The target is the bacterial monooxygenase YdhR: MFNTMETPMPATLLHIDFAFPGPWGSALAEACRDLAADIATEPGLRWKMWGEDPESGHASGEYLFDCREHAQRYLDKHLPRLAAFGATEVHARLFDINAPLSAATRAPVTA

The starting binder is a nanobody, numbered sequentially along its chain: QLQLQESGPGLVKPSETLSLTCTVSGGSITGSLAFWGWIRQPPGKGLEWIGDINFVGTTHYNPSLENRVTISVDTSKNQFSLKLSSVTAADTAVYYCARRTFSTLDPLAFDVRGQGTLVTVSS

Co-folded model of the target and the binder:
Amino acid sequence: MFNTMETPMPATLLHIDFAFPGPWGSALAEACRDLAADIATEPGLRWKMWGEDPESGHASGEYLFDCREHAQRYLDKHLPRLAAFGATEVHARLFDINAPLSAATRAPVTA
Amino acid sequence: QLQLQESGPGLVKPSETLSLTCTVSGGSITGSLAFWGWIRQPPGKGLEWIGDINFVGTTHYNPSLENRVTISVDTSKNQFSLKLSSVTAADTAVYYCARRTFSTLDPLAFDVRGQGTLVTVSS
Repeated sequence: MFNTMETPMPATLLHIDFAFPGPWGSALAEACRDLAADIATEPGLRWKMWGEDPESGHASGEYLFDCREHAQRYLDKHLPRLAAFGATEVHARLFDINAPLSAATRAPVTA
Repeated sequence: QLQLQESGPGLVKPSETLSLTCTVSGGSITGSLAFWGWIRQPPGKGLEWIGDINFVGTTHYNPSLENRVTISVDTSKNQFSLKLSSVTAADTAVYYCARRTFSTLDPLAFDVRGQGTLVTVSS
């Protein structure tokens, strides 16, 4: 039973991972405070999960965007910034969200 | 509260190395993903970006100067520095240290700048 008209644009997951020398944990949170505030205002962003693996020296971001166009626009802006900061081994990919499977596992992919 | 202050000799002889230090107070170089940069303004001219460095040591230099410039950071002293070798009269300028955020690629889009220090290249 649907309460609203579903839009034709599915939610998009943007995955980015890269080599990063640190810092990690609370030191990373401090270093990224202003960046996180900026990302929070990104058009079309619903949320971002920040991942880190100090053992391998890699960081990640998992972003839920309202559509592929907004995700791609952010990626085009963000990749050069990562490179300018010194990140290497950068991998990025966009995925359409599979809403039924995501809902079955309680993912926060709906508004 | 973040403040940047340039220090170093105001007079440098031709062919020698110009050396400046920027001391950061009211905040930590390691406390942000910022780039810590040097810019200069020759007499009667606009601002020219020299280069910048982040806390992990990644540097970017103006291609017109890159063969003569070295920027370094000392996080334990909360300072970063500029060395510009083989100076000529053309290097006479007011030199500023500045911070720009991770969010922009424009090297002149700094959000905090020092007061500037005049460096004259003269015999």

All structures and outcomes here are predictions from a structural model, plausible but never measured.

## Variant 1

In the binder, G31 and S32 of CDR1 graze target A31, V56 of CDR2 touches target P21, and F102 of CDR3 nestles among target L35, H78, R81, L82 and F85. Does G31Y/S32M/V56W/F102M make the binder stickier?

No, it is predicted to be far less sticky, with no reliable pose. Losing a well-surrounded ring or adding bulk elsewhere could be responsible. The starting design remains the baseline.

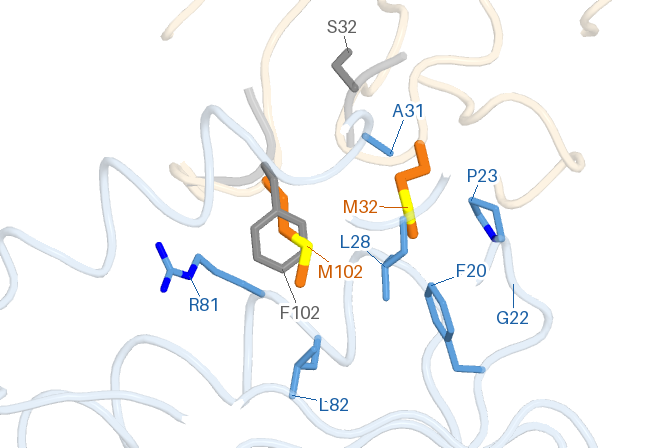
Binder F102M and S32M near target A31, R81 and L82, with old side chains gray, new ones orange and target residues blue. In every panel, a dashed line is a polar contact in that particular model; the text goes by what most predictions agree on, which may be fewer bonds.

## Variant 2

Binder L33 touches target A31, C32, L35 and F85, with a backbone hydrogen bond to A31, while binder F55 meets target P23 and F85. Is it true that L33I/F55Q binds about as well as the baseline?

No, its computed binding is far worse, and its placement is uncertain. Polar glutamine may suit this greasy patch poorly, though isoleucine could also contribute.

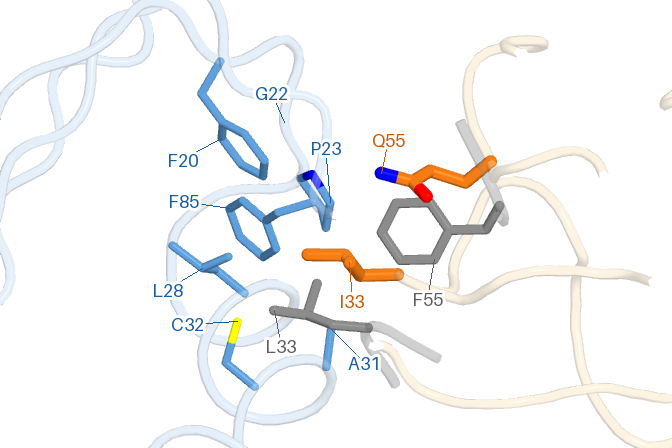
Binder L33I and F55Q near target P23, A31, C32 and F85.

## Variant 3

L33W/T58I changes the same leucine along with binder T58, which touches target F85 and G86 and hydrogen-bonds to the F85 backbone. Is this a stronger or weaker binder?

It is predicted to be stronger and becomes the baseline. W33 gives up the backbone bond but reaches target F18 and F20 as well as C32 and F85. I58 keeps only target G86, and binder F55 and V56 now meet target F20. Broader hydrophobic burial may outweigh the lost hydrogen bonds, though neither replacement is tested alone.

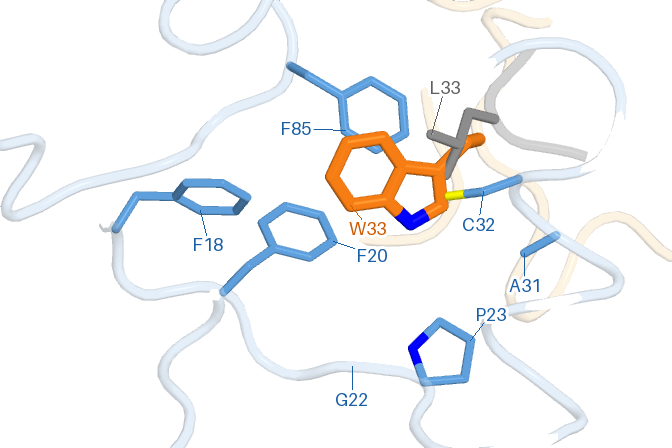
Binder L33W among target F18, F20, C32 and F85.

## Variant 4

Binder G31 and S32 only skim the target. Binder N54 hydrogen-bonds to the backbone of target F85, and binder F55 lies against target F20 and F85. Does G31L/S32N/N54H/F55V make the binder stickier?

No, the model finds it much less sticky and cannot place it convincingly. Valine's short reach is one possible cause among several.

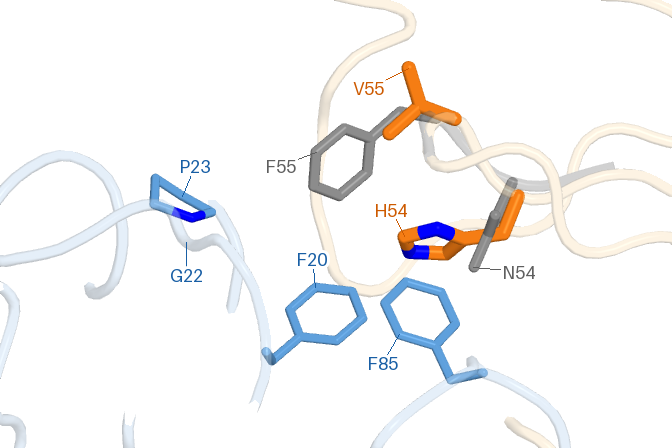
Binder F55V and N54H, overlaid on the baseline pose, near target F20 and F85.

## Variant 5

W33I/T104S replaces the tryptophan resting on target F18, F20, C32 and F85, plus a CDR3 threonine with no lasting contact. The variant and baseline bind about equally: true or false?

False, the variant is predicted to bind worse. I33 touches target A31 but misses F18, and binder F55 and V56 lose target F20. A smaller side chain may fill this site less well, although T104S is not ruled out.

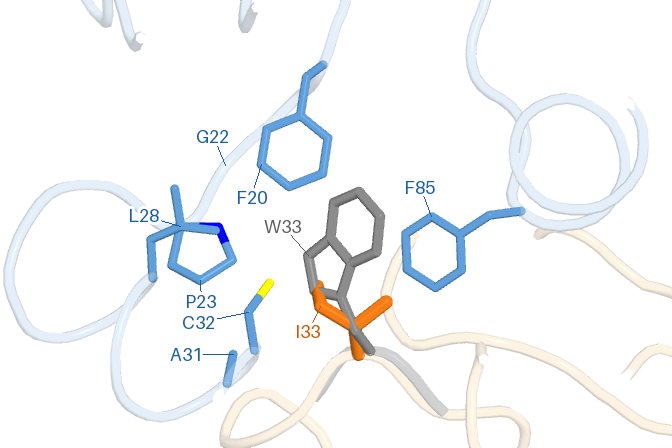
Binder W33I near target F20, A31, C32 and F85.

## Variant 6

Binder S32 brushes target F85, and binder I58 leans on target G86. Is S32I/I58E stronger or weaker than the baseline?

It is far weaker in the prediction, and no dependable pose emerges. Glutamate may bring an unpaired charge against the target loop, or isoleucine may crowd CDR1.

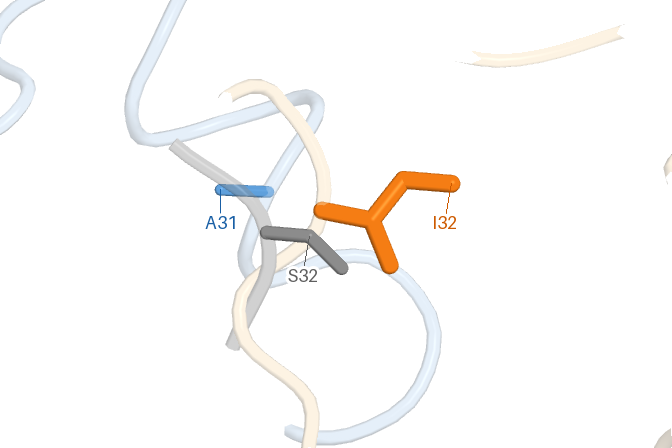
Binder S32I, overlaid on the baseline pose, near target A31.

## Variant 7

W33I/V56F removes the tryptophan from target F18, F20, C32 and F85 and enlarges the valine beside target F20 and P21. Does that make the binder stickier?

No, it is expected to be less sticky. I33 makes the original leucine's contacts, and F56 spreads over target F20, G22, P23 and F85, while binder S103 and L105 lose contacts with target R81. A ring at 56 apparently cannot make up for the other changes.

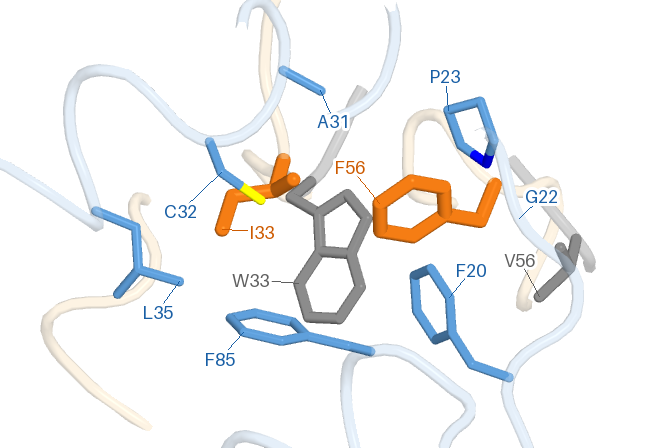
Binder W33I and V56F near target F20, P23, C32 and F85.

## Variant 8

Binder S32, F35 and F55 all border target F85, with F35 also on target A84, and binder I58 meets target G86. Is it true that S32D/F35R/F55L/I58V roughly matches the baseline?

No, its modelled binding is far worse, without a trustworthy pose. New charges and lost rings plausibly spoil the nonpolar surroundings of target F85.

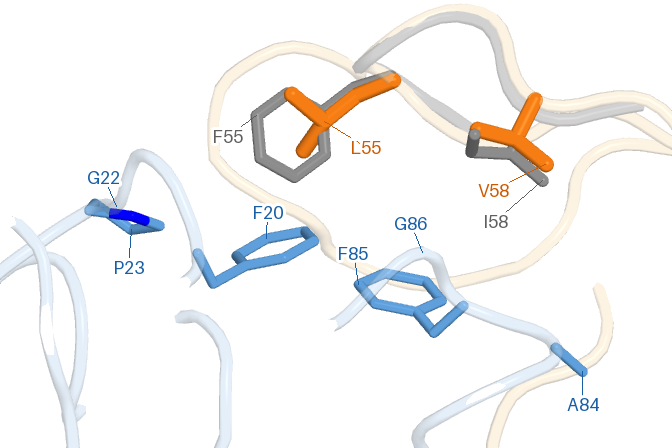
Binder I58V and F55L, overlaid on the baseline pose, near target F20, F85 and G86.

## Variant 9

Binder A34 just reaches target F85, and binder S103 makes a backbone hydrogen bond to target R81. Is A34F/S103E a stronger or weaker binder?

It is predicted to be much weaker, and its position is unresolved. Glutamate might be repelled by nearby target D34 and D38, or phenylalanine might lack room.

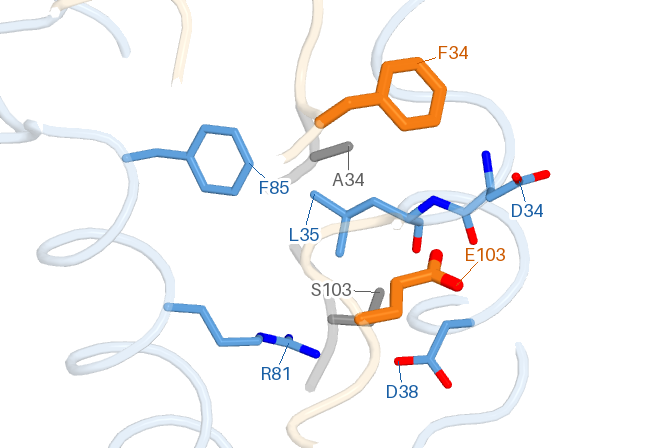
Binder S103E and A34F near target D34, D38, R81 and F85.

## Variant 10

Binder F35 covers target A84 and F85, while binder F102, S103 and L105 gather around target R81 on the same helix. Does F35W/F102H/S103N/L105F make the binder stickier?

No, it is computed to be far less sticky, with no clear pose. Histidine may be too polar beside target L35 and L82, or the larger rings may not fit.

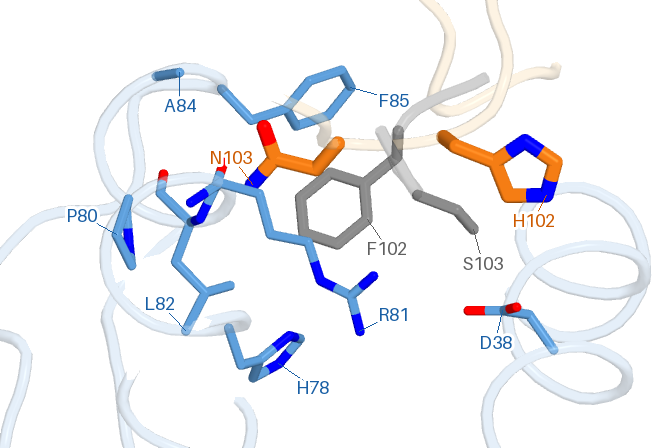
Binder F102H and S103N, overlaid on the baseline pose, near target D38, H78, R81 and L82.

## Variant 11

W33M/N54L/H60N/S103Y replaces the tryptophan by target F18 and F20, plus residues that hydrogen-bond to target F85, A84 and R81, respectively. It binds about as well as the baseline: true or false?

False, predicted binding is worse, and the pose shifts. M33 misses target F18 and F20. L54 and Y103 lose their predecessors' hydrogen bonds, though Y103 meets target D38, and N60 keeps the bond to target A84. Any of these losses could matter.

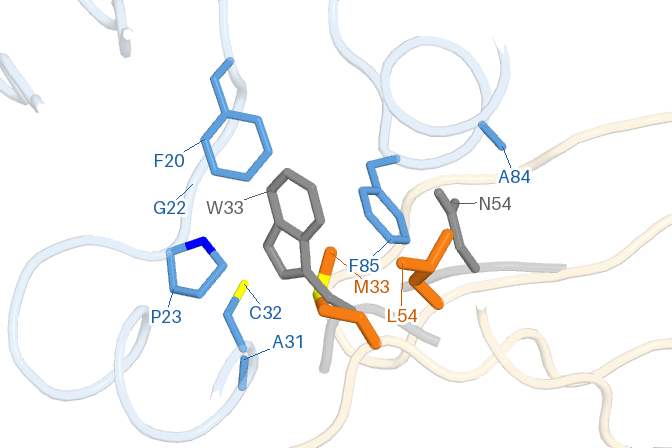
Binder W33M and N54L near target F20, A31 and F85.

## Variant 12

Binder S103 currently offers just its backbone hydrogen bond to target R81. Is S103I alone stronger or weaker than the baseline?

It is stronger in the model and is carried forward. I103 keeps that bond and adds contacts with target D34, L35 and D38, while binder W33 gains target L28. Isoleucine probably covers a stretch of helix that serine leaves exposed.

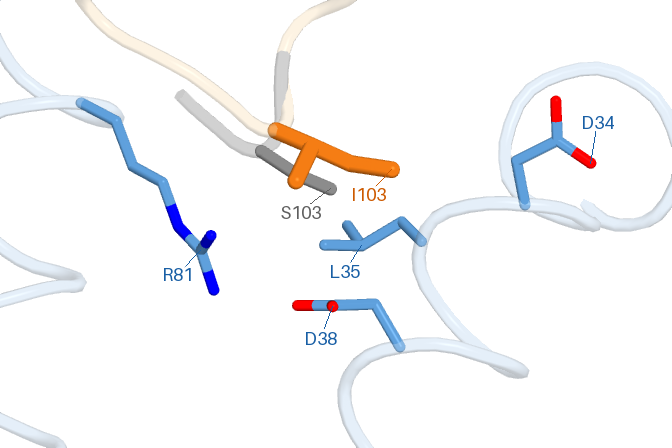
Binder S103I beside target D34, L35, D38 and R81.

## Variant 13

Binder F35 and H60 touch target A84, binder V56 meets target F20 and P21, and binder F102 sits among helical target residues including L35 and L82. Does F35I/V56T/H60D/F102M make the binder stickier?

No, it is predicted to be much less sticky, and no convincing complex forms. Removing rings while adding polarity probably erodes the hydrophobic interface.

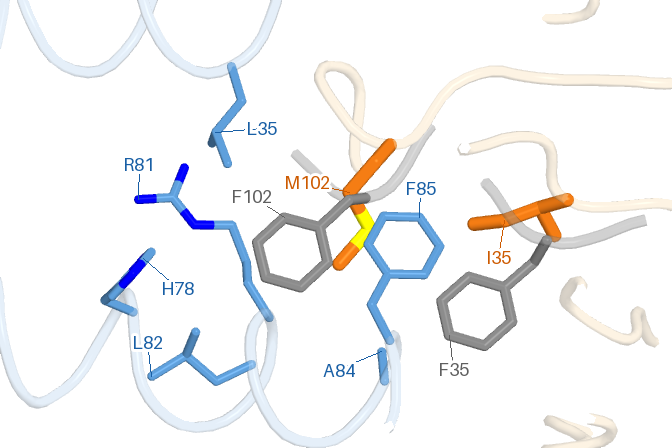
Binder F102M and F35I near target L35, L82, A84 and F85.

## Variant 14

Binder N54 hydrogen-bonds to target F85, binder F55 and V56 touch target F20, and binder L105 rests on target P80 and R81. Is it true that N54P/F55Y/V56I/L105Q binds about like the baseline?

No, it is predicted to bind better and becomes the baseline. P54 touches target F85 without the bond. Y55 and I56 both meet target P21 and F85, and I56 adds target G86. Y55 and Q105 hydrogen-bond to the backbones of target G22 and K77, respectively. These bonds may anchor the interface's edges, but the gain belongs to the whole set.

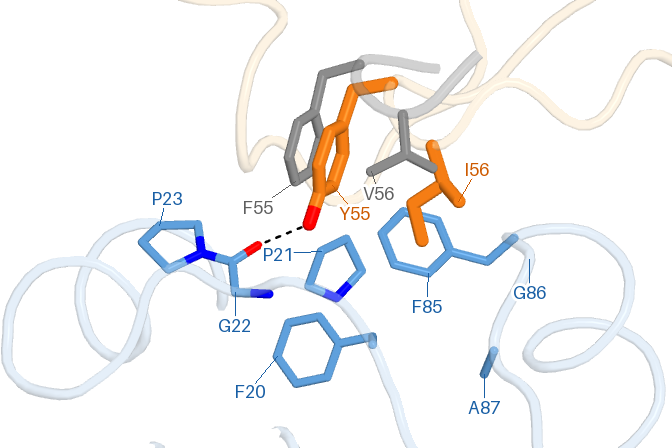
Binder F55Y and V56I near target P21, G22, F85 and G86.

## Variant 15

Binder W33 now contacts target F18, F20, L28, C32, L82 and F85. Is W33I alone a stronger or weaker binder?

The prediction is weaker. I33 reaches only target F20, A31 and F85. This isolates position 33 and suggests that tryptophan's broad ring fills space that isoleucine cannot.

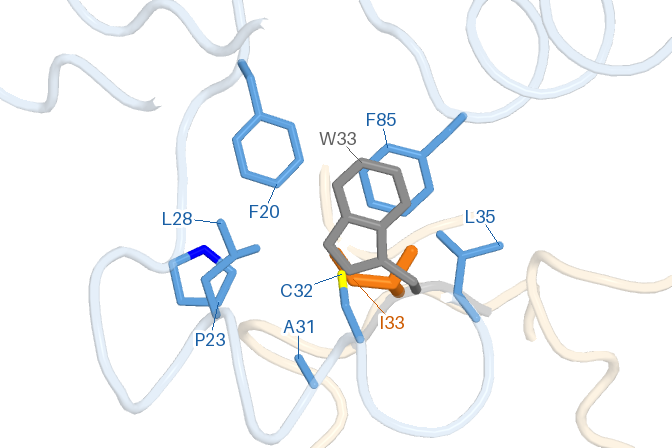
Binder W33I near target F20, L28, A31 and F85.

## Variant 16

Binder H60 hydrogen-bonds to the backbone of target A84, and binder I103 lies along target D34, L35 and D38. Does H60N/I103Y make the binder stickier?

No, it is modelled as far less sticky. Both new residues keep their predecessors' partners, so the contacts do not explain the drop.

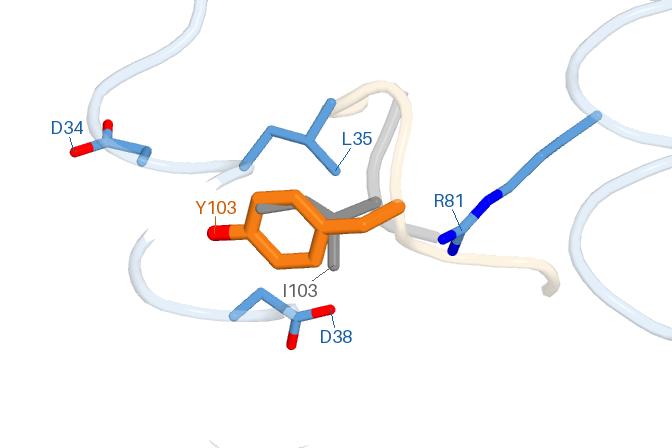
Binder I103Y beside target D34, L35, D38 and R81.

## Variant 17

W33M/I103K changes the tryptophan in the target's hydrophobic site and the isoleucine beside target D34, L35 and D38. Binding stays about the same: true or false?

False, computed binding is far worse, with no settled pose. Lysine could in principle pair with the aspartates, but any such benefit seems too small to offset losing both nonpolar fits.

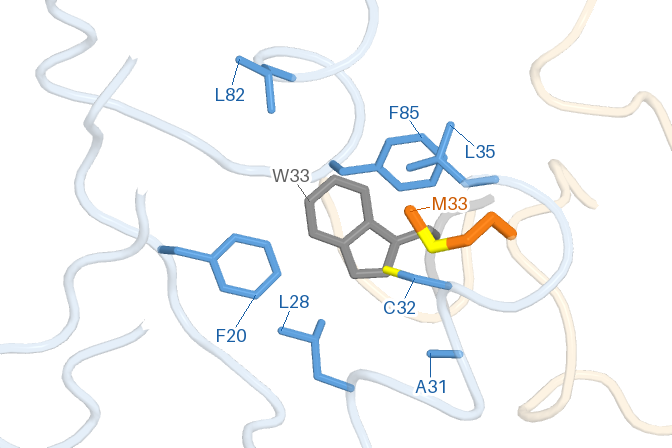
Binder W33M near target F20, L28, L82 and F85.

## Variant 18

Binder Y55 presses against target P21 and F85 and hydrogen-bonds to the backbone of target G22. Is Y55K stronger or weaker than the baseline?

It is predicted to be far weaker, and this replacement alone leaves the pose uncertain. Flexible, charged lysine presumably cannot stand in for a flat ring on this nonpolar surface.

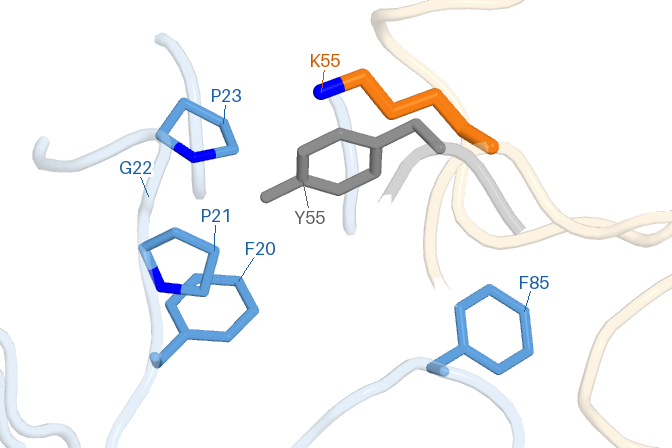
Binder Y55K near target P21, G22 and F85.

## What the predictions favor

The best design carries L33W/N54P/F55Y/V56I/T58I/S103I/L105Q and is predicted to bind far better than the start: QLQLQESGPGLVKPSETLSLTCTVSGGSITGSWAFWGWIRQPPGKGLEWIGDIPYIGITHYNPSLENRVTISVDTSKNQFSLKLSSVTAADTAVYYCARRTFITQDPLAFDVRGQGTLVTVSS

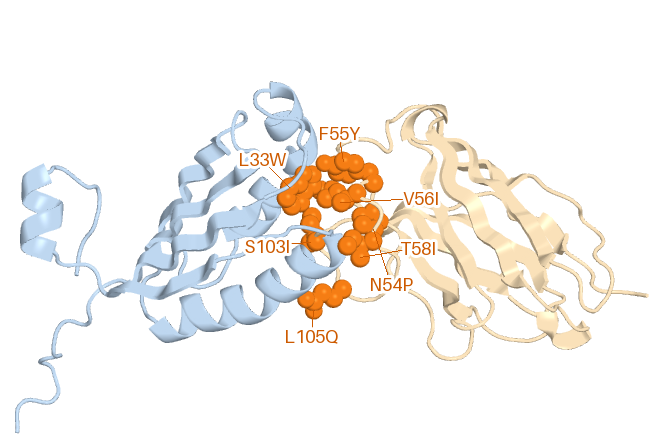
The final complex, with the target pale blue, the binder pale orange and side chains that differ from the start as orange spheres.

The predictions favor a largely hydrophobic enclosure of target F85, built from all three binder loops. Single replacements give the firmest lessons. Binder position 33 prefers tryptophan to isoleucine, reaching toward target F18 and L28. Position 103 prefers isoleucine to serine beside target L35, and position 55 strongly prefers tyrosine to lysine.

Evidence elsewhere comes from combined replacements. It favors keeping binder F35, H60 and F102 against the target's helices, with compact nonpolar residues at binder 54, 56 and 58. Around this core, binder Y55, H60 and Q105 hydrogen-bond to the target backbone.

The predictions argue against shrinking the central aromatic residues or adding charge: every variant that introduces aspartate, glutamate, lysine or arginine fares far worse, though usually alongside other replacements. Bulk alone is no guarantee either, since both variants carrying Y103 fall behind their baselines.